# Mutating a minibinder against a Penicillium kinase domain protein

The target was a fungal-type protein kinase domain-containing protein from Penicillium.

Target sequence: MAFMRIYHQIPITGTEDADLATLAQQIQPPEVCGELEAFRLLMSQGCSSVPRFYGYCEKQQGEHDLVPRGFVKYVVWEKVPGEPLTEEFFWSLDPGTREDIRVHFRAAFEEMLRCGVKPQMSRISKIIYDQSTGNVRISGFRRGWPIRDKLEWSDTRYVEYRLAKRHHDRDWPSDPRKWKY

Starting binder, the first template: DMEMFARAAEKPDEFLREFLDLRLKSDSSDGDNKRLKKRYKISSSSIIAIFEDDSDKKYKILVLEIPI

Structure prediction before any mutation:
Amino acid sequence: MAFMRIYHQIPITGTEDADLATLAQQIQPPEVCGELEAFRLLMSQGCSSVPRFYGYCEKQQGEHDLVPRGFVKYVVWEKVPGEPLTEEFFWSLDPGTREDIRVHFRAAFEEMLRCGVKPQMSRISKIIYDQSTGNVRISGFRRGWPIRDKLEWSDTRYVEYRLAKRHHDRDWPSDPRKWKY
Amino acid sequence: DMEMFARAAEKPDEFLREFLDLRLKSDSSDGDNKRLKKRYKISSSSIIAIFEDDSDKKYKILVLEIPI
């Protein structure tokens, strides 16, 4: 089981009705994106807390497609067991189960950081929870990038991923004992 | 892995042939996926995410995620 993401060049807004010769002038070379660099690094480091990267393919559109001879890119990765967490589901669980998820998430996140990658967006739905095993994996590397500096774990990651609720004080990061778990 | 990659590369046109029709303008009260499916005349029910993304480099892309 796998997922494929397709990046298909389309006409610039306002040019959709132009003739094919005009649209072909919009062709751009493929961009290197952080997703591919992140996956390459995660696989070379053997990171087990993320989906496997299966491959990348690039081709040109046909002569009568949306942008004639424009790029199309394909990225394929593993569909890992489990379901994306939601805030509603996570907070409906008993406190012990929520703590188990946080422990597994921290372990997964720390492994990912040791491999040199951090996702740009921190969303609870990037946490894939396998209820049958208790395993957690981190997904969603569309905008991931190799990090330049060593990053360490911070309990603020729990708040960023909505696994804990901060209080309203400006100094909330310094006192995690006041958060809701 | 080569087989999974080759299989994905073999079928992209089947998933993308719905994009050949002109963009339809619609009221997007039902959310982004429904609006974009109408705009690009995408009939496939297997797409789990779809969005447009503009580049600062003056090109535009349509992004789709599908199970395979």
């Amino acid at each position: 089981m796998a997922f494929m993401r397709i990046y298909h060049q389309i006409p610039i807004t306002g040019t959709e009705d132009a003739d094919l010769a005009t649209l072909a002038q919009q062709i751009q070379p493929p961009e290197v994106c952080g997703e591919l660099e992140a996956f390459r690094l995660l696989m070379s480091q053997g990171c087990s807390s993320v989906p496997r990267f299966y491959g990348y393919c690039e081709k040109q559109q046909g002569e009568h497609d949306l942008v004639p001879r424009g790029f199309v890119k394909y990225v394929v990765w593993e569909k890992v067991p489990g379901e994306p967490l939601t805030e509603e589901f996570f907070w409906s669980l008993d406190p012990g189960t929520r703590e188990d998820i946080r422990v597994h998430f921290r372990a997964a996140f720390e492994e990912m950081l040791r491999c040199g990658v951090k996702p740009q967006m921190s969303r609870i739905s990037k946490i894939i929870y396998d209820q049958s095993t208790g395993n957690v994996r981190i997904s969603g590397f569309r905008r991931g990038w190799p990090i330049r500096d060593k990053l360490e774990w911070s309990d603020t990651r729990y708040v960023e991923y909505r696994l804990a609720k901060r209080h309203h004080d400006r100094d909330w990061p310094s006192d995690p004992r006041k958060w809701k778990y | 892995d080569m087989e999974m990659f080759a299989r994905a590369a073999e079928k992209p046109d089947e998933f993308l042939r719905e994009f050949l029709d002109l963009r339809l303008k619609s009221d997007s009260s039902d959310g982004d996926n429904k609006r974009l499916k109408k705009r690009y005349k995408i009939s496939s029910s297997s797409i789990i995410a779809i969005f447009e993304d503009d580049s600062d480099k003056k090109y535009k892309i349509l992004v789709l995620e599908i199970p395979i």

All structures and effects below were computed, and none was confirmed by experiment.

## E65D and I68K

Applied to this binder, E65D with I68K was predicted to be very detrimental to binding. In the template, Glu65 formed a salt bridge with the target's Arg5, while Ile68 lay against its Ala2, Met4 and Val76. The variant had no reliable pose and was dropped. Lysine probably suited that greasy patch poorly, though the shorter acid may also have contributed.

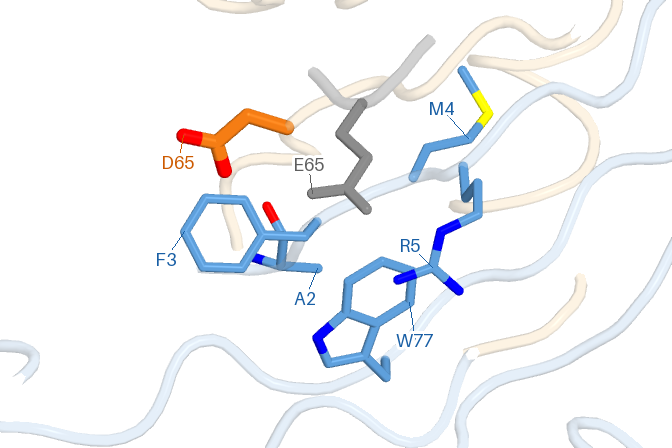
E65D laid onto the template's pose near target Arg5 and Trp77, with the old side chain gray, the new one orange and target residues blue. Throughout, dashed lines are the polar contacts of just the one model drawn; the description keeps to bonds found in a majority of the models.

## M4I and F19I

The prediction for M4I with F19I was reduced affinity. Neither helix residue had touched the target consistently, so the contacts did not explain why the variant could not be placed with confidence. Beta-branched isoleucines may have disturbed the binder's own helix. The template stayed.

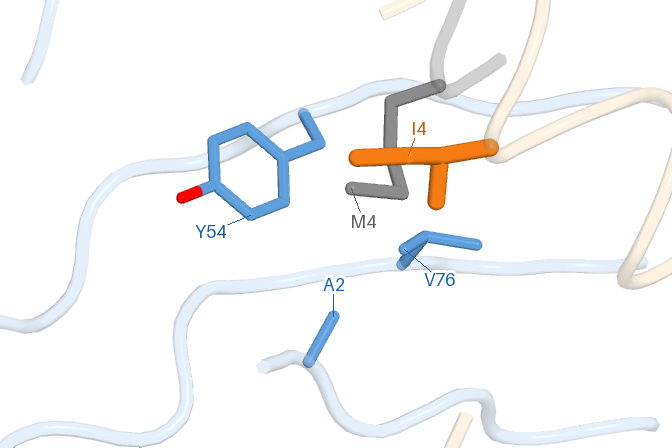
M4I beside target Ala2, Tyr54 and Val76.

## V63Y and I68F

It seemed from the model that V63Y with I68F left affinity lower. The binder's Val63 had rested on target Arg5 and Tyr7, and Ile68 on the patch around Met4. No dependable pose emerged, perhaps because one or both rings were too bulky for these strand positions. Neither was kept.

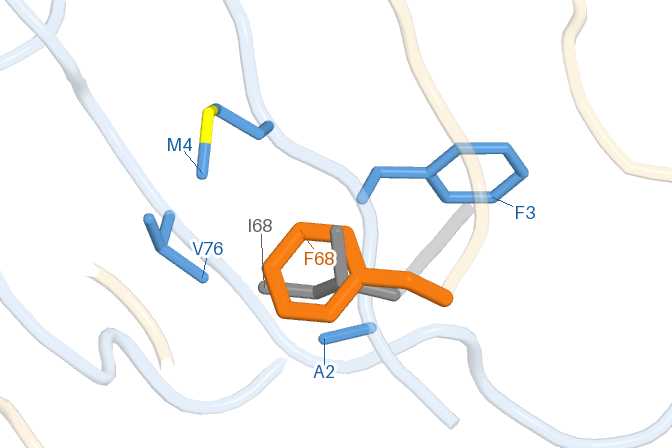
I68F near target Ala2, Phe3, Met4 and Val76.

## R39Y and Y59E

R39Y with Y59E was predicted to harm binding severely. The binder's Arg39 had paired with target Glu16, while Tyr59 had packed against Gln28, Glu31 and Phe71 and hydrogen-bonded to Glu31. The discarded variant had no trustworthy pose. Losing the salt bridge, losing the ring and putting an acid near Glu31 were all plausible causes.

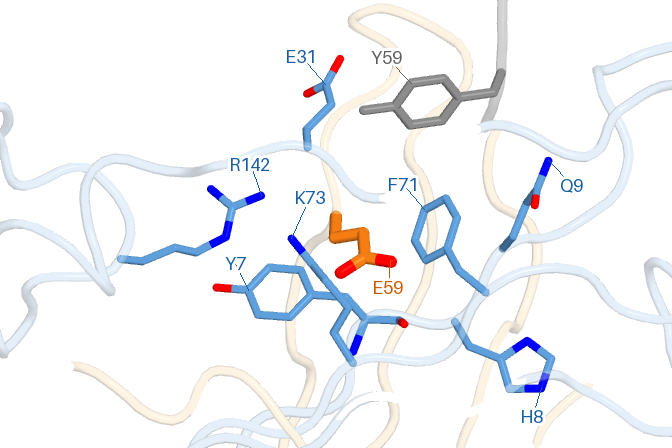
Y59E laid onto the template's pose, with target residues including Glu31 and Phe71.

## K57H and L64I

The computed verdict on K57H with L64I was enhanced affinity, and this became the template. His57, in a binder loop, grazed target Ile12, where lysine had made no steady contact. Ile64 retained the backbone hydrogen bond to target Ile6 but lost leucine's packing there.

Along the binder's helix, Met2 gained target Tyr54 and Ala9 gained Val76, while Phe15 left Met4. Isoleucine's preference for strands may have helped, but the mutations were not tested separately.

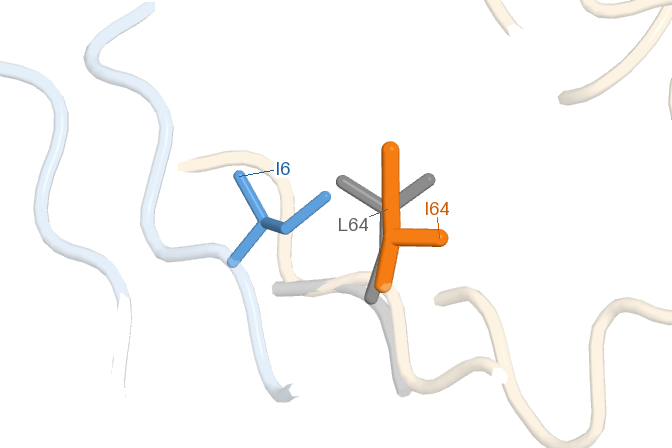
L64I next to target Ile6.

## K60R and E65L

K60R with E65L appeared to lower predicted affinity, so the template stood. Arg60 preserved lysine's contacts with the target from Ile10 to Thr13, adding a hydrogen bond to the Pro11 backbone and a salt bridge to Glu16. Leu65 traded the Arg5 salt bridge for packing on target Phe3, Arg5 and Trp77. However, the pose shifted, and the binder's Met2 and Ala9 lost contacts, which may have outweighed the local gains.

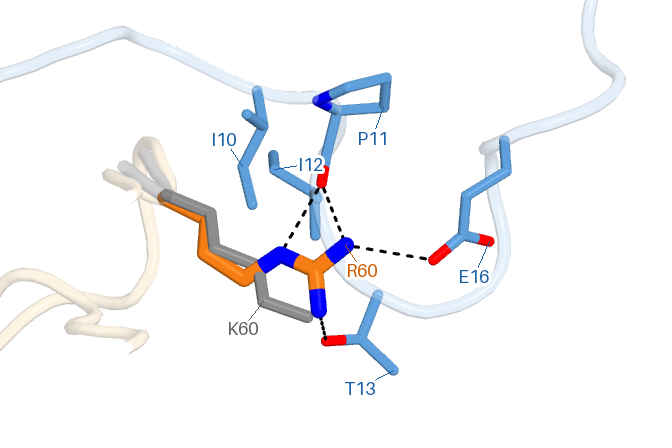
K60R alongside target Ile10, Pro11, Ile12, Thr13 and Glu16.

## K58M and K60D

On this template, K58M with K60D was expected to be highly detrimental, and neither was retained. The binder's Lys58 had only brushed target Ile12 and Gln28, but Lys60 had stretched across Ile10, Pro11 and Ile12 and hydrogen-bonded to Thr13. The model found no convincing pose. Aspartate probably lacked the necessary reach and brought negative charge toward target Glu16.

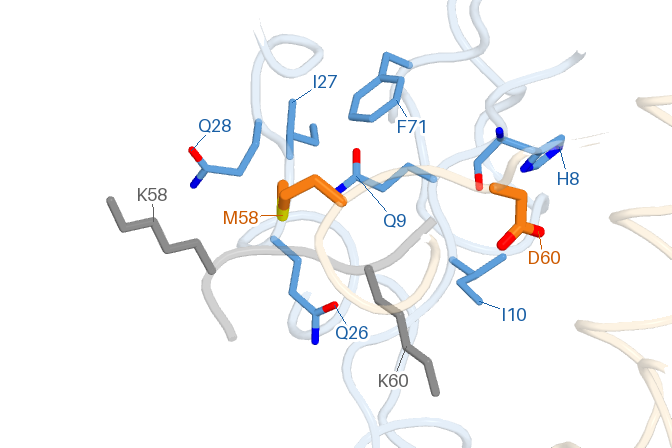
K60D and K58M laid onto the template's pose, near target Ile10, Gln26 and Gln28.

## E65D and I66V

E65D with I66V was modelled as affinity-reducing and was set aside. Asp65 still formed the salt bridge with target Arg5, and Val66 still packed against and backbone-bonded to Met4. The pose moved, however, with the binder's Met2 leaving target Tyr54 and Phe5 sliding from Met1 and Ala2 to Gly55 and Val76. Shorter side chains may have needed a less favorable alignment to reach the same partners.

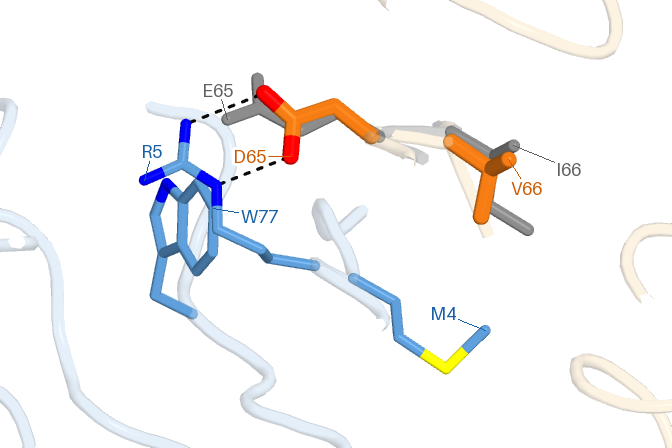
E65D and I66V opposite target Met4, Arg5 and Trp77.

## V63I and E65D

The model suggested that V63I with E65D left affinity lower. Ile63 added target Arg142 to valine's contacts with Arg5 and Tyr7, and Asp65 maintained the Arg5 salt bridge. Again the binder shifted, and its Met2 and Ala9 lost their hold, a possible reason for the decline. The template was unchanged.

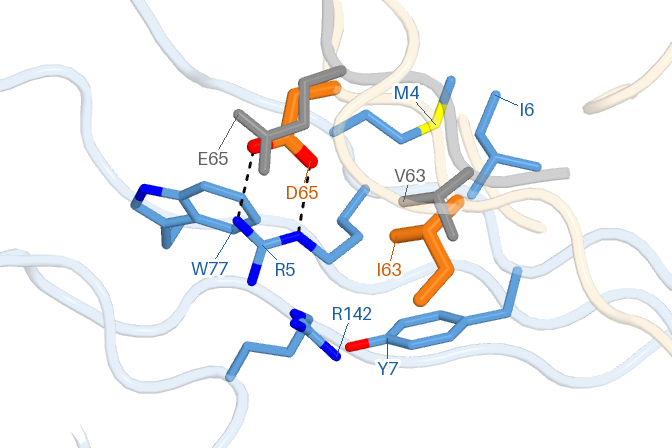
V63I and E65D near target Arg5, Tyr7 and Arg142.

## L22A and K58Y

L22A with K58Y was predicted to be strongly detrimental and went no further. Leu22, on the binder's helix, had packed against target His8, whereas Lys58 made only glancing contacts. No credible pose remained. Alanine may have left a gap at His8 or within the binder, although Lys58 could also have mattered, since both variants replacing it fared very poorly.

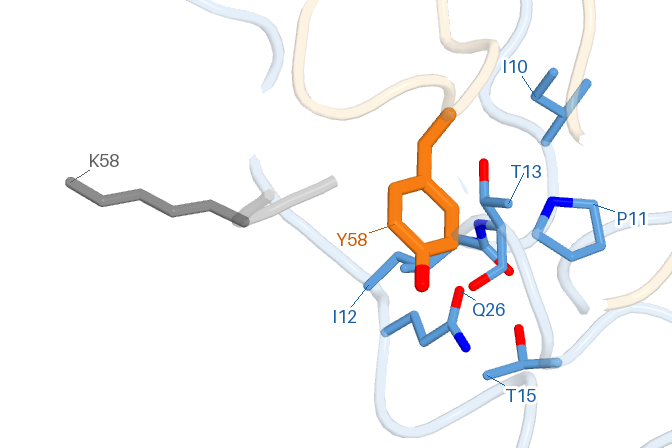
K58Y laid onto the template's pose, near target Pro11, Ile12 and Gln26.

## A8T and D53N

The forecast for A8T with D53N was reduced affinity, and the template stayed. Thr8, like alanine, only skimmed target Met4. Asp53, on the binder's first strand, had formed salt bridges with target Arg142 and Arg143, but neutral Asn53 held no steady contact. The pose shifted and the helix changed partners. Losing the charge pairing seemed the likelier cause.

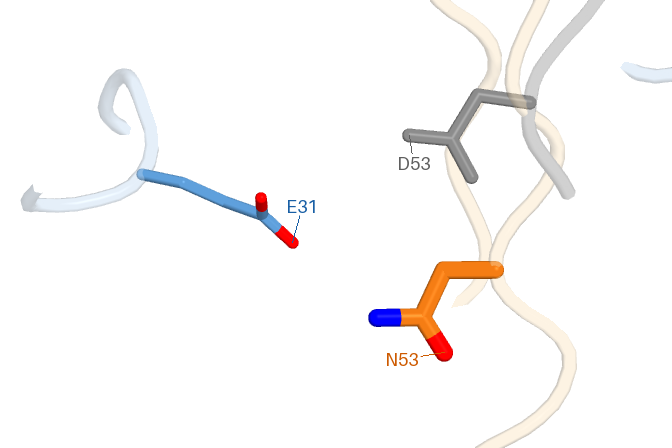
D53N near target Glu31, with the old binder laid onto the new pose.

## A9I and P12G

A9I with P12G seemed to raise predicted affinity, and both were carried forward. On the binder's helix, Ala9 had touched target Gly55 and Val76, whereas Ile9 reached Cys57 and Tyr74. Pro12 had packed on target Met4, Cys57, Lys59 and Tyr74; Gly12 instead made a backbone hydrogen bond to Tyr74.

The binder's Met4 also replaced its Met2 against target Tyr54. Removing proline may have let the helix settle while isoleucine took over some of its packing.

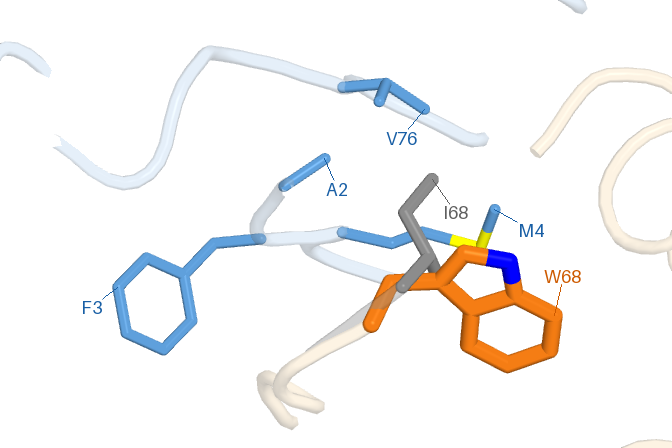
I68W near target Ala2, Phe3, Met4 and Val76.



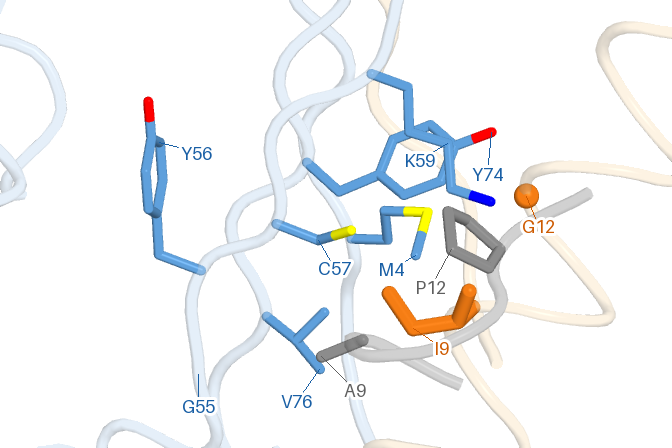
A9I and P12G facing target Gly55, Cys57, Tyr74 and Val76.

That variant was built only after I64Y with I68W had been tried on the same template and discarded, with a large predicted loss of affinity and no reliable pose. The binder's Ile64 had backbone-bonded to target Ile6, and Ile68 had packed on Ala2, Met4 and Val76. As with the earlier aromatic pair, bulk may have obstructed strand pairing.

## D13K and F51L

Applied to the new template, D13K with F51L was predicted to be detrimental and was not kept. The binder's Asp13 had formed a salt bridge with target Lys59 and hydrogen-bonded to Tyr74. Lys13 instead put positive charge beside Lys59, while Leu51 scarcely reached target Arg142, against which phenylalanine had packed. Repulsion and lost packing could both have contributed.

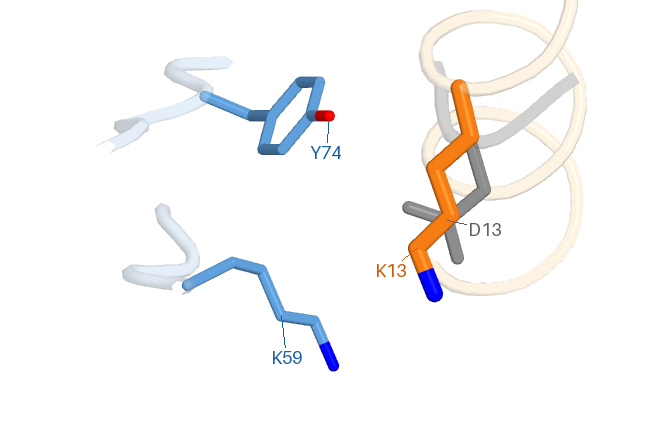
D13K near target Lys59 and Tyr74.

## D13E and L24Y

The computed call on D13E with L24Y was enhanced affinity, and both were adopted. Glu13 preserved the salt bridge to target Lys59 and packed on Tyr74 instead of hydrogen-bonding to it. Tyr24 reached target Leu66, where leucine had made no lasting contact. The binder's Leu20 also gained target His8, although Gly12 lost its bond to Tyr74. Keeping the charge while extending the helix's packing probably helped, but neither mutation could be credited alone.

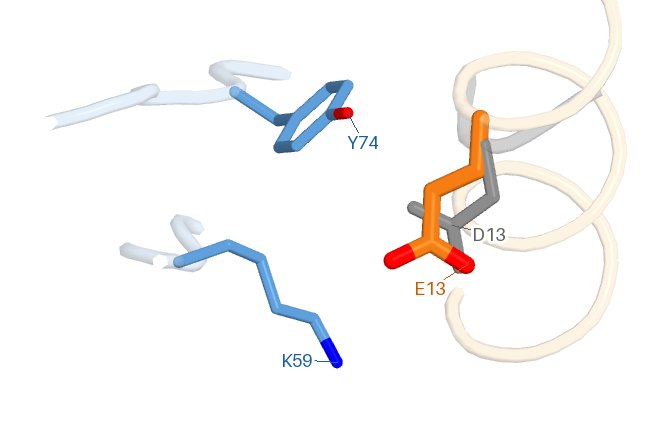
D13E near target Lys59 and Tyr74.

## The resulting design

The best design combined K57H, L64I, A9I, P12G, D13E and L24Y. It had a confidently modelled interface and was predicted to bind far better than the starting binder.

Final sequence: DMEMFARAIEKGEEFLREFLDLRYKSDSSDGDNKRLKKRYKISSSSIIAIFEDDSDHKYKILVIEIPI

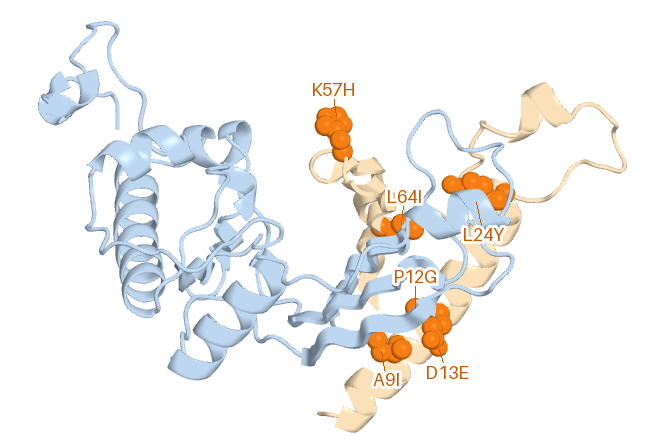
The final complex, with the target pale blue, the binder pale orange and side chains that differ from the start as orange spheres.

## What this target wants

The predictions favored a binder strand pairing with the target's N-terminal strand, through backbone bonds from positions 60, 62, 64, 66 and 68. Its preferred side chains were mostly medium-sized and aliphatic, notably Val63, Ile64, Ile66 and Ile68, with Tyr59 against target Glu31 and Phe71 and Lys60 along Ile10 to Thr13.

On the helix, they favored hydrophobic Phe5 and Ile9 over the target surface spanning Tyr54, Cys57, Tyr74 and Val76, together with Gly12 and a Tyr24 reaching target Leu66. Binder acids matched the target's positive charges: Glu13 at Lys59, Asp53 at Arg142 and Arg143, and Glu65 at Arg5.

Because mutations came in pairs, individual preferences remained inferences. The predictions argued against aromatics at binder positions 63, 64 and 68, lysine at 13 or 68, acids at 59 or 60, neutralizing Asp53, and replacing Lys58 or Glu65. Extra local contacts were not enough when the pose shifted and the helix lost its packing.